# Reading the interface between a minibinder and calmodulin

The surface our binder covers stretches across both lobes of calmodulin, the eukaryotic calcium sensor. It is mostly helical, with patches of phenylalanine, leucine and methionine bordered by acidic side chains. The binder has 66 residues and three helices.

Here is the target: MNISEFKEAFSLFDKDGDGCITTKELGTVMRSLGQNPTEAELQDMINEVDADGNGTIDFPEFLNLMARKMKDTDSEEELKEAFRVFDKDQNGFISAAELRHVMTNLGEKLTDEEVDEMIREADVDGDGQINYEEFVKVMMAK

And here is the starting binder: PSEEAEARQTRTYTKLVLHFARRGQLEDAQFLVNDFAEYLRRARGASRHAKVVLFSLRLYVAAAMQ

Modelled complex:
Amino acid sequence: MNISEFKEAFSLFDKDGDGCITTKELGTVMRSLGQNPTEAELQDMINEVDADGNGTIDFPEFLNLMARKMKDTDSEEELKEAFRVFDKDQNGFISAAELRHVMTNLGEKLTDEEVDEMIREADVDGDGQINYEEFVKVMMAK
Amino acid sequence: PSEEAEARQTRTYTKLVLHFARRGQLEDAQFLVNDFAEYLRRARGASRHAKVVLFSLRLYVAAAMQ
């Protein structure tokens, strides 16, 4: 199951195009995605996300429900290993120039200004070196 | 959105992106990264924490695509 299927399933029941589905439709949406929640599980999900009691769920809330079933299985070491591909000196840092190169070559439509802002946010000391252990810590934060 | 809601949503996007990236579903992981960016763009005054997480996830998916 992939996330485009999540979005498509959600859209099928979003009749008004307002980004919401009804809580009554939640079970049907989940079953179309290959899930089989019990009535008790559905009620717990509804109670958690429908705080204002308006009978609707938006897409961010739906993602919250899907994430509840997922375990936090990644280790700090696995995440660090991914970033090491950019750390040519193996010193725990990625240069700002290398980071710009990577982000510019993605299929994502980032402008030079967006990349500059991201580098500025990551380069706390302004020395052109980005500590990716901080990235690992923020991704593992609960 | 409140600070509490933003933090919860940030954790949700993180879990989902890592889930799909670990399974090799990198296009799905990238879709969620883009969706998270849009979520934060709509939020007025997105926190520095959420911005750093978004940046970290972007880079992580880029690394996995290498």

The structures we discuss, and every change in binding, come from prediction and not from measurement. We compare each mutant with the working design, meaning the best sequence up to that point.

## The polar rim

We begin near the end of the binder's first helix, with Arg22 to Lys. Predicted affinity is about the same. The arginine forms a salt bridge with calmodulin's Asp74, and the lysine forms one with its Glu78. One charge pair seems to stand in for the other, and we keep arginine.

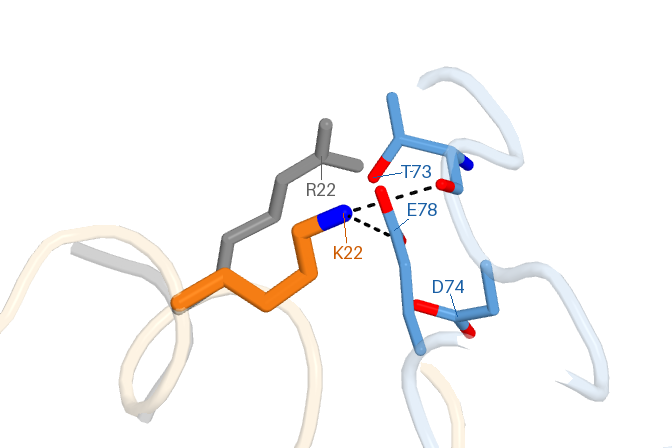
Arg22 to Lys beside target Thr73, Asp74 and Glu78, with the old side chain gray, the new one orange and the target's residues blue. The close-ups each come from a single predicted structure, whose polar contacts are dashed; a bond that most other predictions lack is treated as absent in the text.

In the loop that follows, we change Gln25 to Asp, and the predicted effect is neutral. The glutamine hydrogen-bonds to the backbone of target Met1, while the aspartate finds no lasting partner. That bond is apparently worth little. The working design is unchanged.

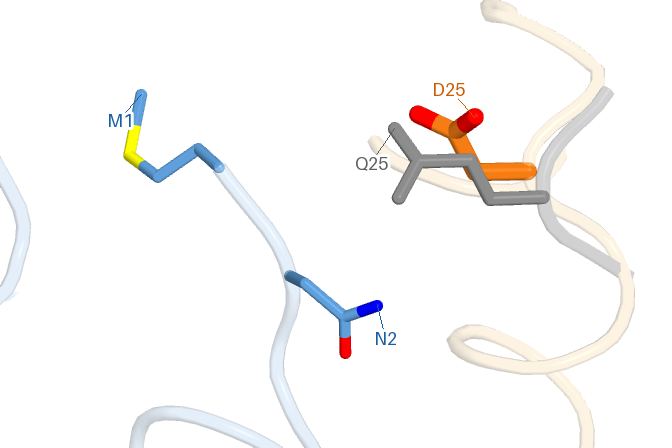
Gln25 to Asp, with target Met1 and Asn2.

## The C-terminal lobe and its approaches

Now we combine Gln30 to Glu in the second helix with Leu59 to Ile and Ala63 to Leu in the third. Predicted affinity is lower. Binder position 30 loses its hydrogen bond to target Glu108, position 59 loses target Phe86, and position 63 trades target Ala82 for Phe83. Charge repulsion or a poorer fit could be responsible, but we cannot separate the mutations, and none is kept.

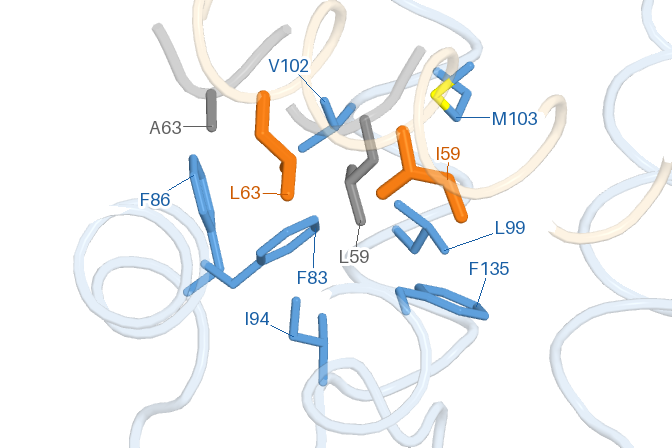
Leu59 to Ile and Ala63 to Leu, among target residues including Phe83, Phe86, Leu99 and Phe135.

Midway along the third helix, Ser56 to Gly has a positive predicted effect. Serine rests against target Phe135 and Met139, which glycine only grazes. Elsewhere, binder His49 gains a hydrogen bond to the backbone of target Met139, although binder Arg22 loses its salt bridge. Removing a hydroxyl from a greasy patch may let the helix settle more comfortably. Gly56 joins the working design.

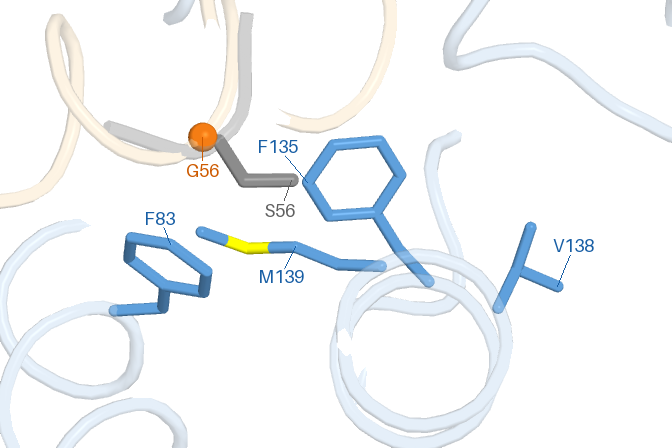
Ser56 to Gly, with target Phe83, Phe135, Val138 and Met139.

Back on the first helix, Lys15 to Val leaves predicted affinity essentially where it was. The lysine skims target Ala67, Met70 and Asp72, whereas valine sits against Ala67 and Met70. Binder Leu57 meanwhile loses target Met139, so gains and losses may cancel. Lysine stays.

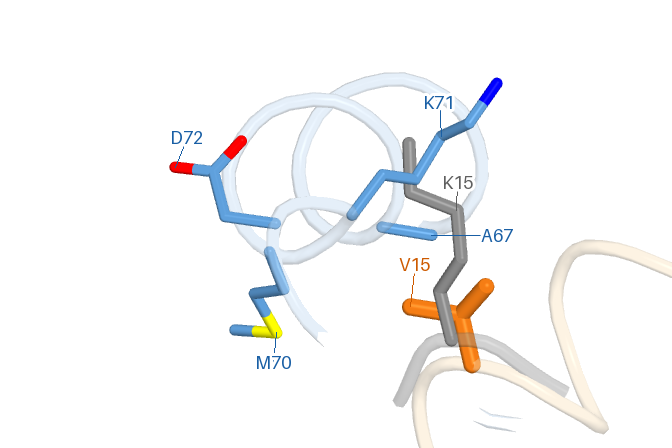
Lys15 to Val, near target Ala67, Met70 and Asp72.

With Ala64 to Lys, near the end of the third helix, predicted affinity is higher. Alanine has no consistent contact, and lysine just reaches target Glu78. So faint a contact explains little, though a positive charge can be drawn to an acidic surface without a close salt bridge. We carry Lys64 forward.

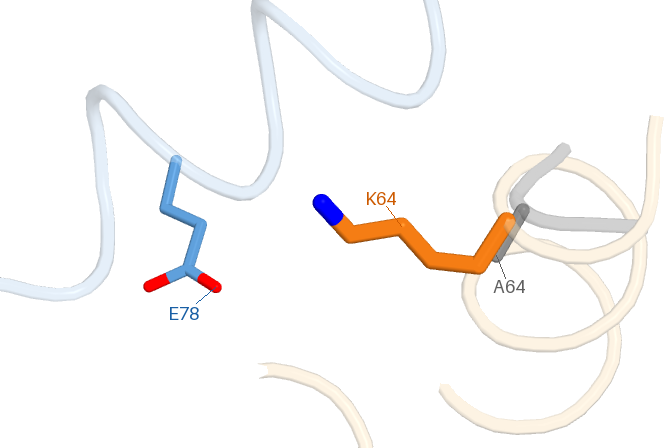
Ala64 to Lys, with target Glu78.

Toward the other end of that helix we try His49 to Asp, and the predicted effect is negative. Histidine hydrogen-bonds to the backbone of target Val138 and Met139, while aspartate merely lies against Val138. A likely reason is that a charged aspartate cannot donate a hydrogen bond to a backbone carbonyl. We keep histidine.

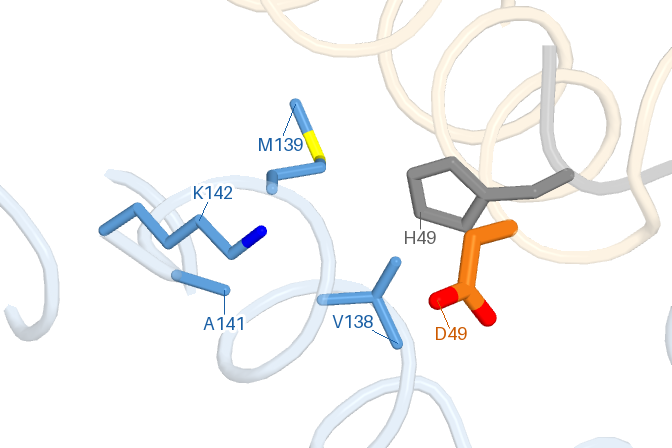
His49 to Asp, beside target Val138, Met139 and Lys142.

Arg11 to Asn, in the first helix, makes no real difference to predicted affinity. Arginine brushes target Lys142, and asparagine brushes target Asp72. Neither seems to contribute much, and the mutation is set aside.

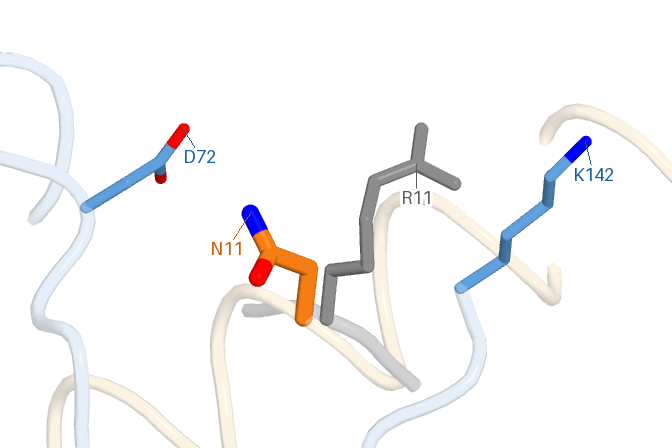
Arg11 to Asn, with target Asp72 and Lys142.

## The central linker and the N-terminal lobe

The next mutant carries Leu18 to Glu in the first helix, Gln25 to Arg in the loop and Tyr60 to Glu in the third helix. Predicted affinity is higher.

Binder Leu18 makes only glancing contact with target Ser75, Glu78 and Leu79. Glutamate there hydrogen-bonds to target Thr73 and Ser75, where the two lobes join. Binder position 25 goes from skimming the target's N-terminus to a salt bridge with its Glu5. Binder position 60 gives up a hydrogen bond to target Glu78 and puts a like charge beside it, which looks unfavorable. The whole binder also shifts, so this mutant alone cannot apportion the credit. All three mutations enter the working design.

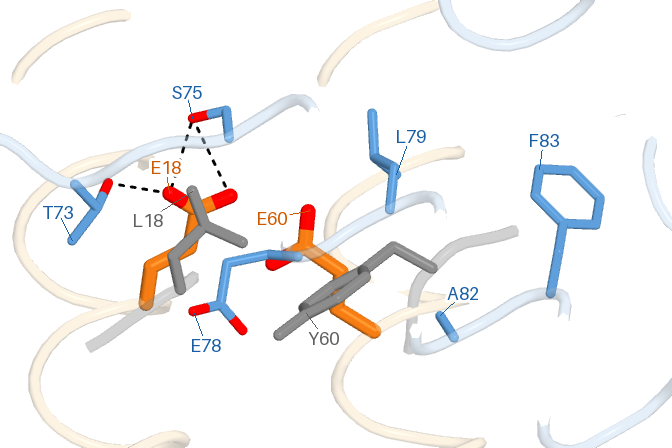
Tyr60 to Glu and Leu18 to Glu, with target residues including Thr73, Ser75, Glu78 and Leu79.

We then make Leu16 to Ile in the first helix, Arg25 to Trp in the loop and Phe31 to Leu in the second helix. The predicted effect is strongly negative. Binder Leu16 nestles among target Leu63, Met66, Ala67 and Met70, and isoleucine retains only Met70. Tryptophan loses the salt bridge to target Glu5. Binder Phe31 meets target Phe6, Lys7, Phe10 and Phe59, and leucine holds none of them. Lost packing across this lobe plausibly matters, though no single mutation can be blamed. We discard the set.

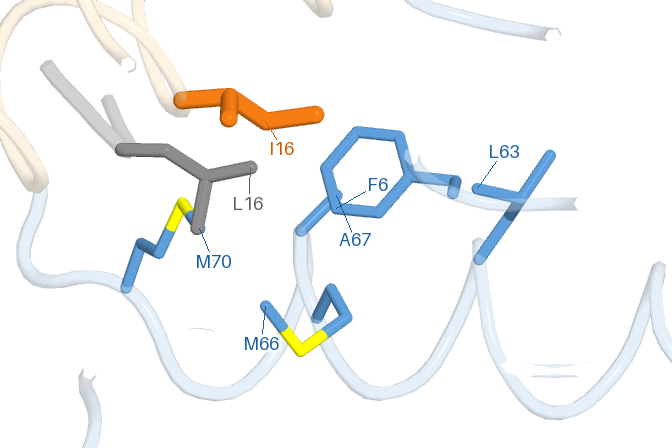
Leu16 to Ile, among target Phe6, Leu63, Met66, Ala67 and Met70.

On its own, Glu18 to Val gives lower predicted affinity. Valine touches target Ser75, Glu78 and Leu79, but its side chain cannot make the glutamate's hydrogen bonds to target Thr73 and Ser75, and the binder moves. Those hydroxyl-bearing residues appear to favor an acceptor, so Glu18 remains.

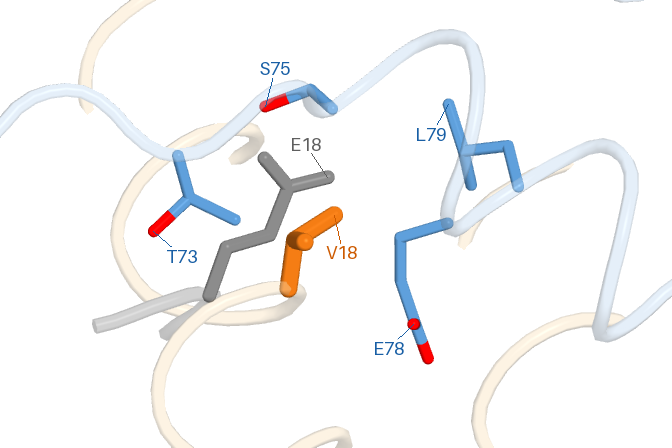
Glu18 to Val, with target Thr73, Ser75, Glu78 and Leu79.

What about Glu60 to Tyr, which restores the starting residue? The predicted effect is negative. Tyrosine regains the hydrogen bond to target Glu78 and the contact with target Ala82, and it removes the like-charge pairing, so local contacts do not explain the result. Farther away, binder Phe20 loses target Met70, and binder Glu27 loses target Asn2 and Ser4. Glutamate may help the overall seating, and we keep it.

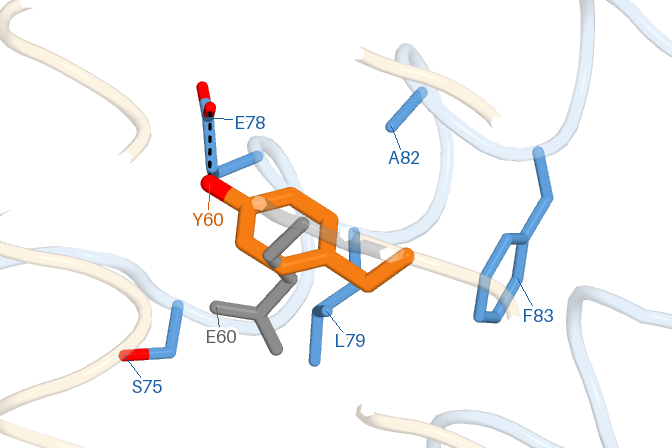
Glu60 to Tyr, near target Glu78, Leu79 and Ala82.

## The hydrophobic pocket and its borders

Here we take Gln9 to Leu, Arg41 to Trp and Arg58 to Met, one in each helix. Predicted affinity is much lower. Binder position 9 swaps a hydrogen bond to target Asn64 for contact with Pro60. Position 41, which scarcely reached target Lys109, now lies on target Leu110, Glu114 and Glu117. Position 58 gains hydrophobic neighbors but loses its salt bridge to target Glu108. The binder shifts and sheds some packing on the N-terminal lobe. The new contacts seem not to repay these losses, though each mutation's share is unknown. None goes forward.

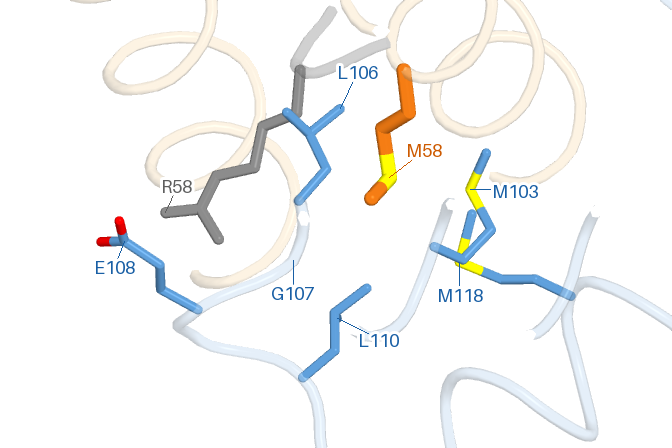
Arg58 to Met, with target residues including Met103, Leu106, Glu108 and Met118.

In the third helix, Phe55 to Lys has a large negative predicted effect. In the working design, the ring lies among target Val102, Met103, Leu106, Gly107 and Met139. With lysine, the binder cannot be placed reliably, so we have no new contacts to read. Presumably this oily pocket is a poor home for a charge. Phe55 stays.

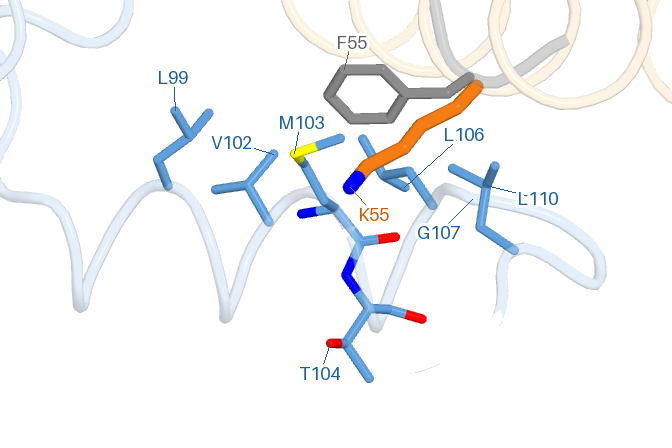
Phe55 to Lys, overlaid on the working design's pose, near target Val102, Met103, Leu106 and Gly107.

Another mutant joins Thr12 to Ser in the first helix with His49 to Tyr and Leu59 to Ile in the third. Predicted affinity is far lower. Serine keeps the hydrogen bond to target Asn64 but, lacking threonine's methyl group, loses target Leu63 and Ala67. Tyrosine adds target Met139 to the contact with Lys142, and isoleucine loses target Leu106. The binder also moves, and its Glu18 loses the bond to target Thr73. Ile59 has now appeared in two unfavorable mutants, but never alone, so its role is unresolved. We retain the working design.

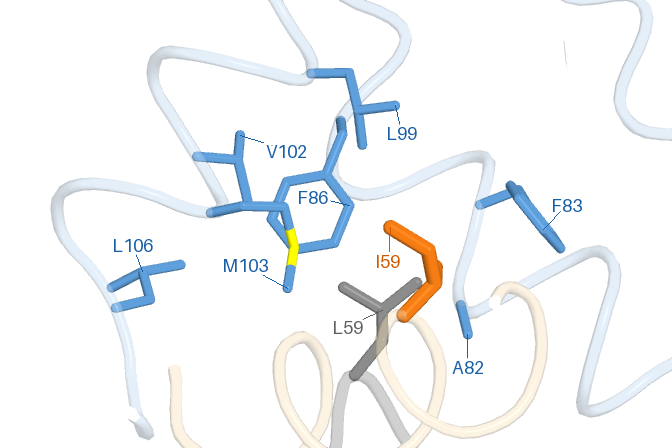
Leu59 to Ile, among target residues including Ala82, Phe83, Phe86 and Leu106.

At the linker side of the interface, we change Glu18 to Arg, and the predicted effect is negative. Arginine makes a salt bridge with target Glu78, as we might expect on an acidic protein, but the hydrogen bonds to target Thr73 and Ser75 disappear. The new charge pair apparently does not make up for them, and we keep glutamate.

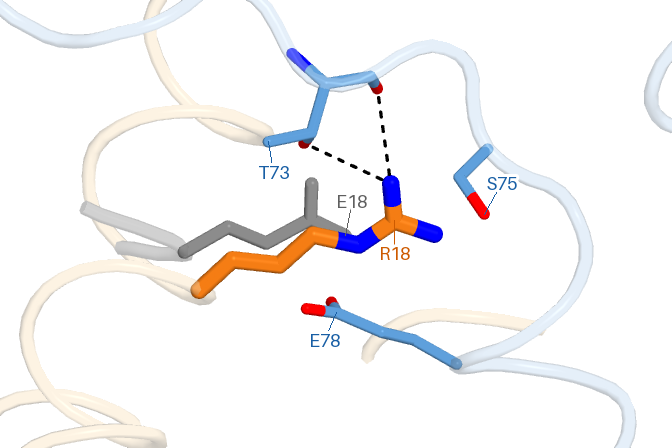
Glu18 to Arg, with target Thr73, Ser75 and Glu78.

Glu18 to Leu puts back the starting residue, and predicted affinity is much lower. Leucine contacts only target Leu79, the linker hydrogen bonds are gone, and the binder changes position. This reversal isolates Glu18 as important to the working design, where it stays. Valine, arginine and leucine all lack its carboxylate, which supports the idea that accepting those bonds is what counts.

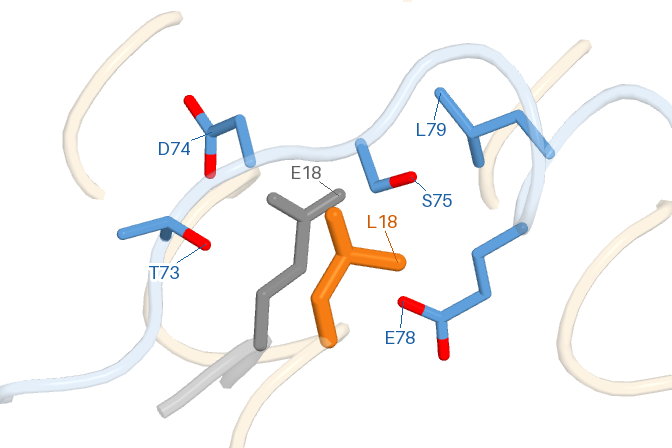
Glu18 to Leu, beside target Thr73, Ser75, Glu78 and Leu79.

Now consider Tyr13 to Ala in the first helix, together with Arg48 to Lys and Phe55 to Ile in the third. The predicted effect is negative. Alanine loses the tyrosine's contact with target Leu63. Lysine gives up the salt bridge to target Glu117 and only grazes Glu121. Isoleucine leaves the ring's neighbors for target Met118, Glu121, Ala122 and Phe135 as the binder shifts. Any of these changes could contribute, and we adopt none.

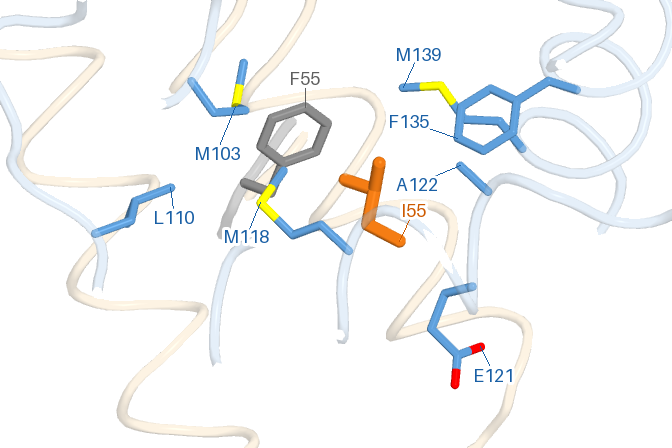
Phe55 to Ile, with target residues including Met118, Glu121, Ala122 and Phe135.

## The whole interface

The best design overall carries Leu18 to Glu, Gln25 to Arg, Ser56 to Gly, Tyr60 to Glu and Ala64 to Lys. Its predicted affinity is far higher than the starting binder's, and its interface is modelled with confidence.

Its sequence is: PSEEAEARQTRTYTKLVEHFARRGRLEDAQFLVNDFAEYLRRARGASRHAKVVLFGLRLEVAAKMQ

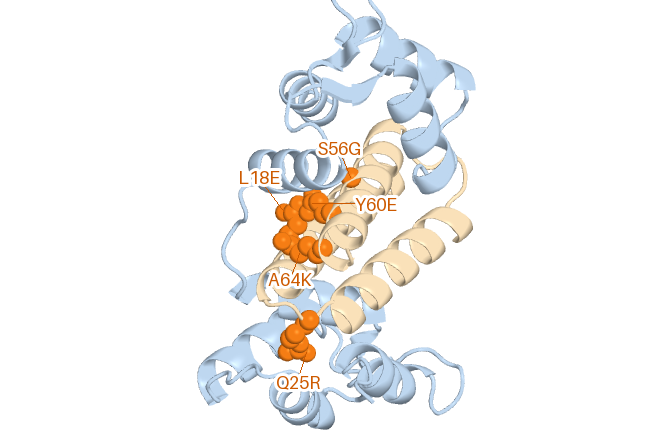
The final complex, with calmodulin pale blue, the binder pale orange and the side chains that differ from the start as orange spheres.

So what does calmodulin want from a binder? The predictions favor hydrophobic packing on both lobes. In the C-terminal lobe, that means a large nonpolar side chain at binder position 55, with Leu59 and Ala63 beside it and a tiny residue at 56. On the N-terminal lobe, binder Thr12, Tyr13, Leu16 and Phe31 supply packing, although the evidence for these, as for 59 and 63, comes only from combined mutations.

Between the lobes, the predictions favor glutamate at binder position 18, hydrogen-bonded to target Thr73 and Ser75. They also favor glutamate at binder position 60 and lysine at 64, for less visible reasons. Around the edge, binder Arg25, Arg48 and Arg58 pair with target glutamates, but their individual worth is untested.

The predictions argue against lysine at binder position 55, aspartate at 49, and combinations that strip packing from the N-terminal lobe or trade polar partners for hydrophobic bulk. They also caution against choosing charge from the target's overall acidity, since at positions 18 and 60 this acidic protein is predicted to prefer an acidic side chain to the alternatives tried.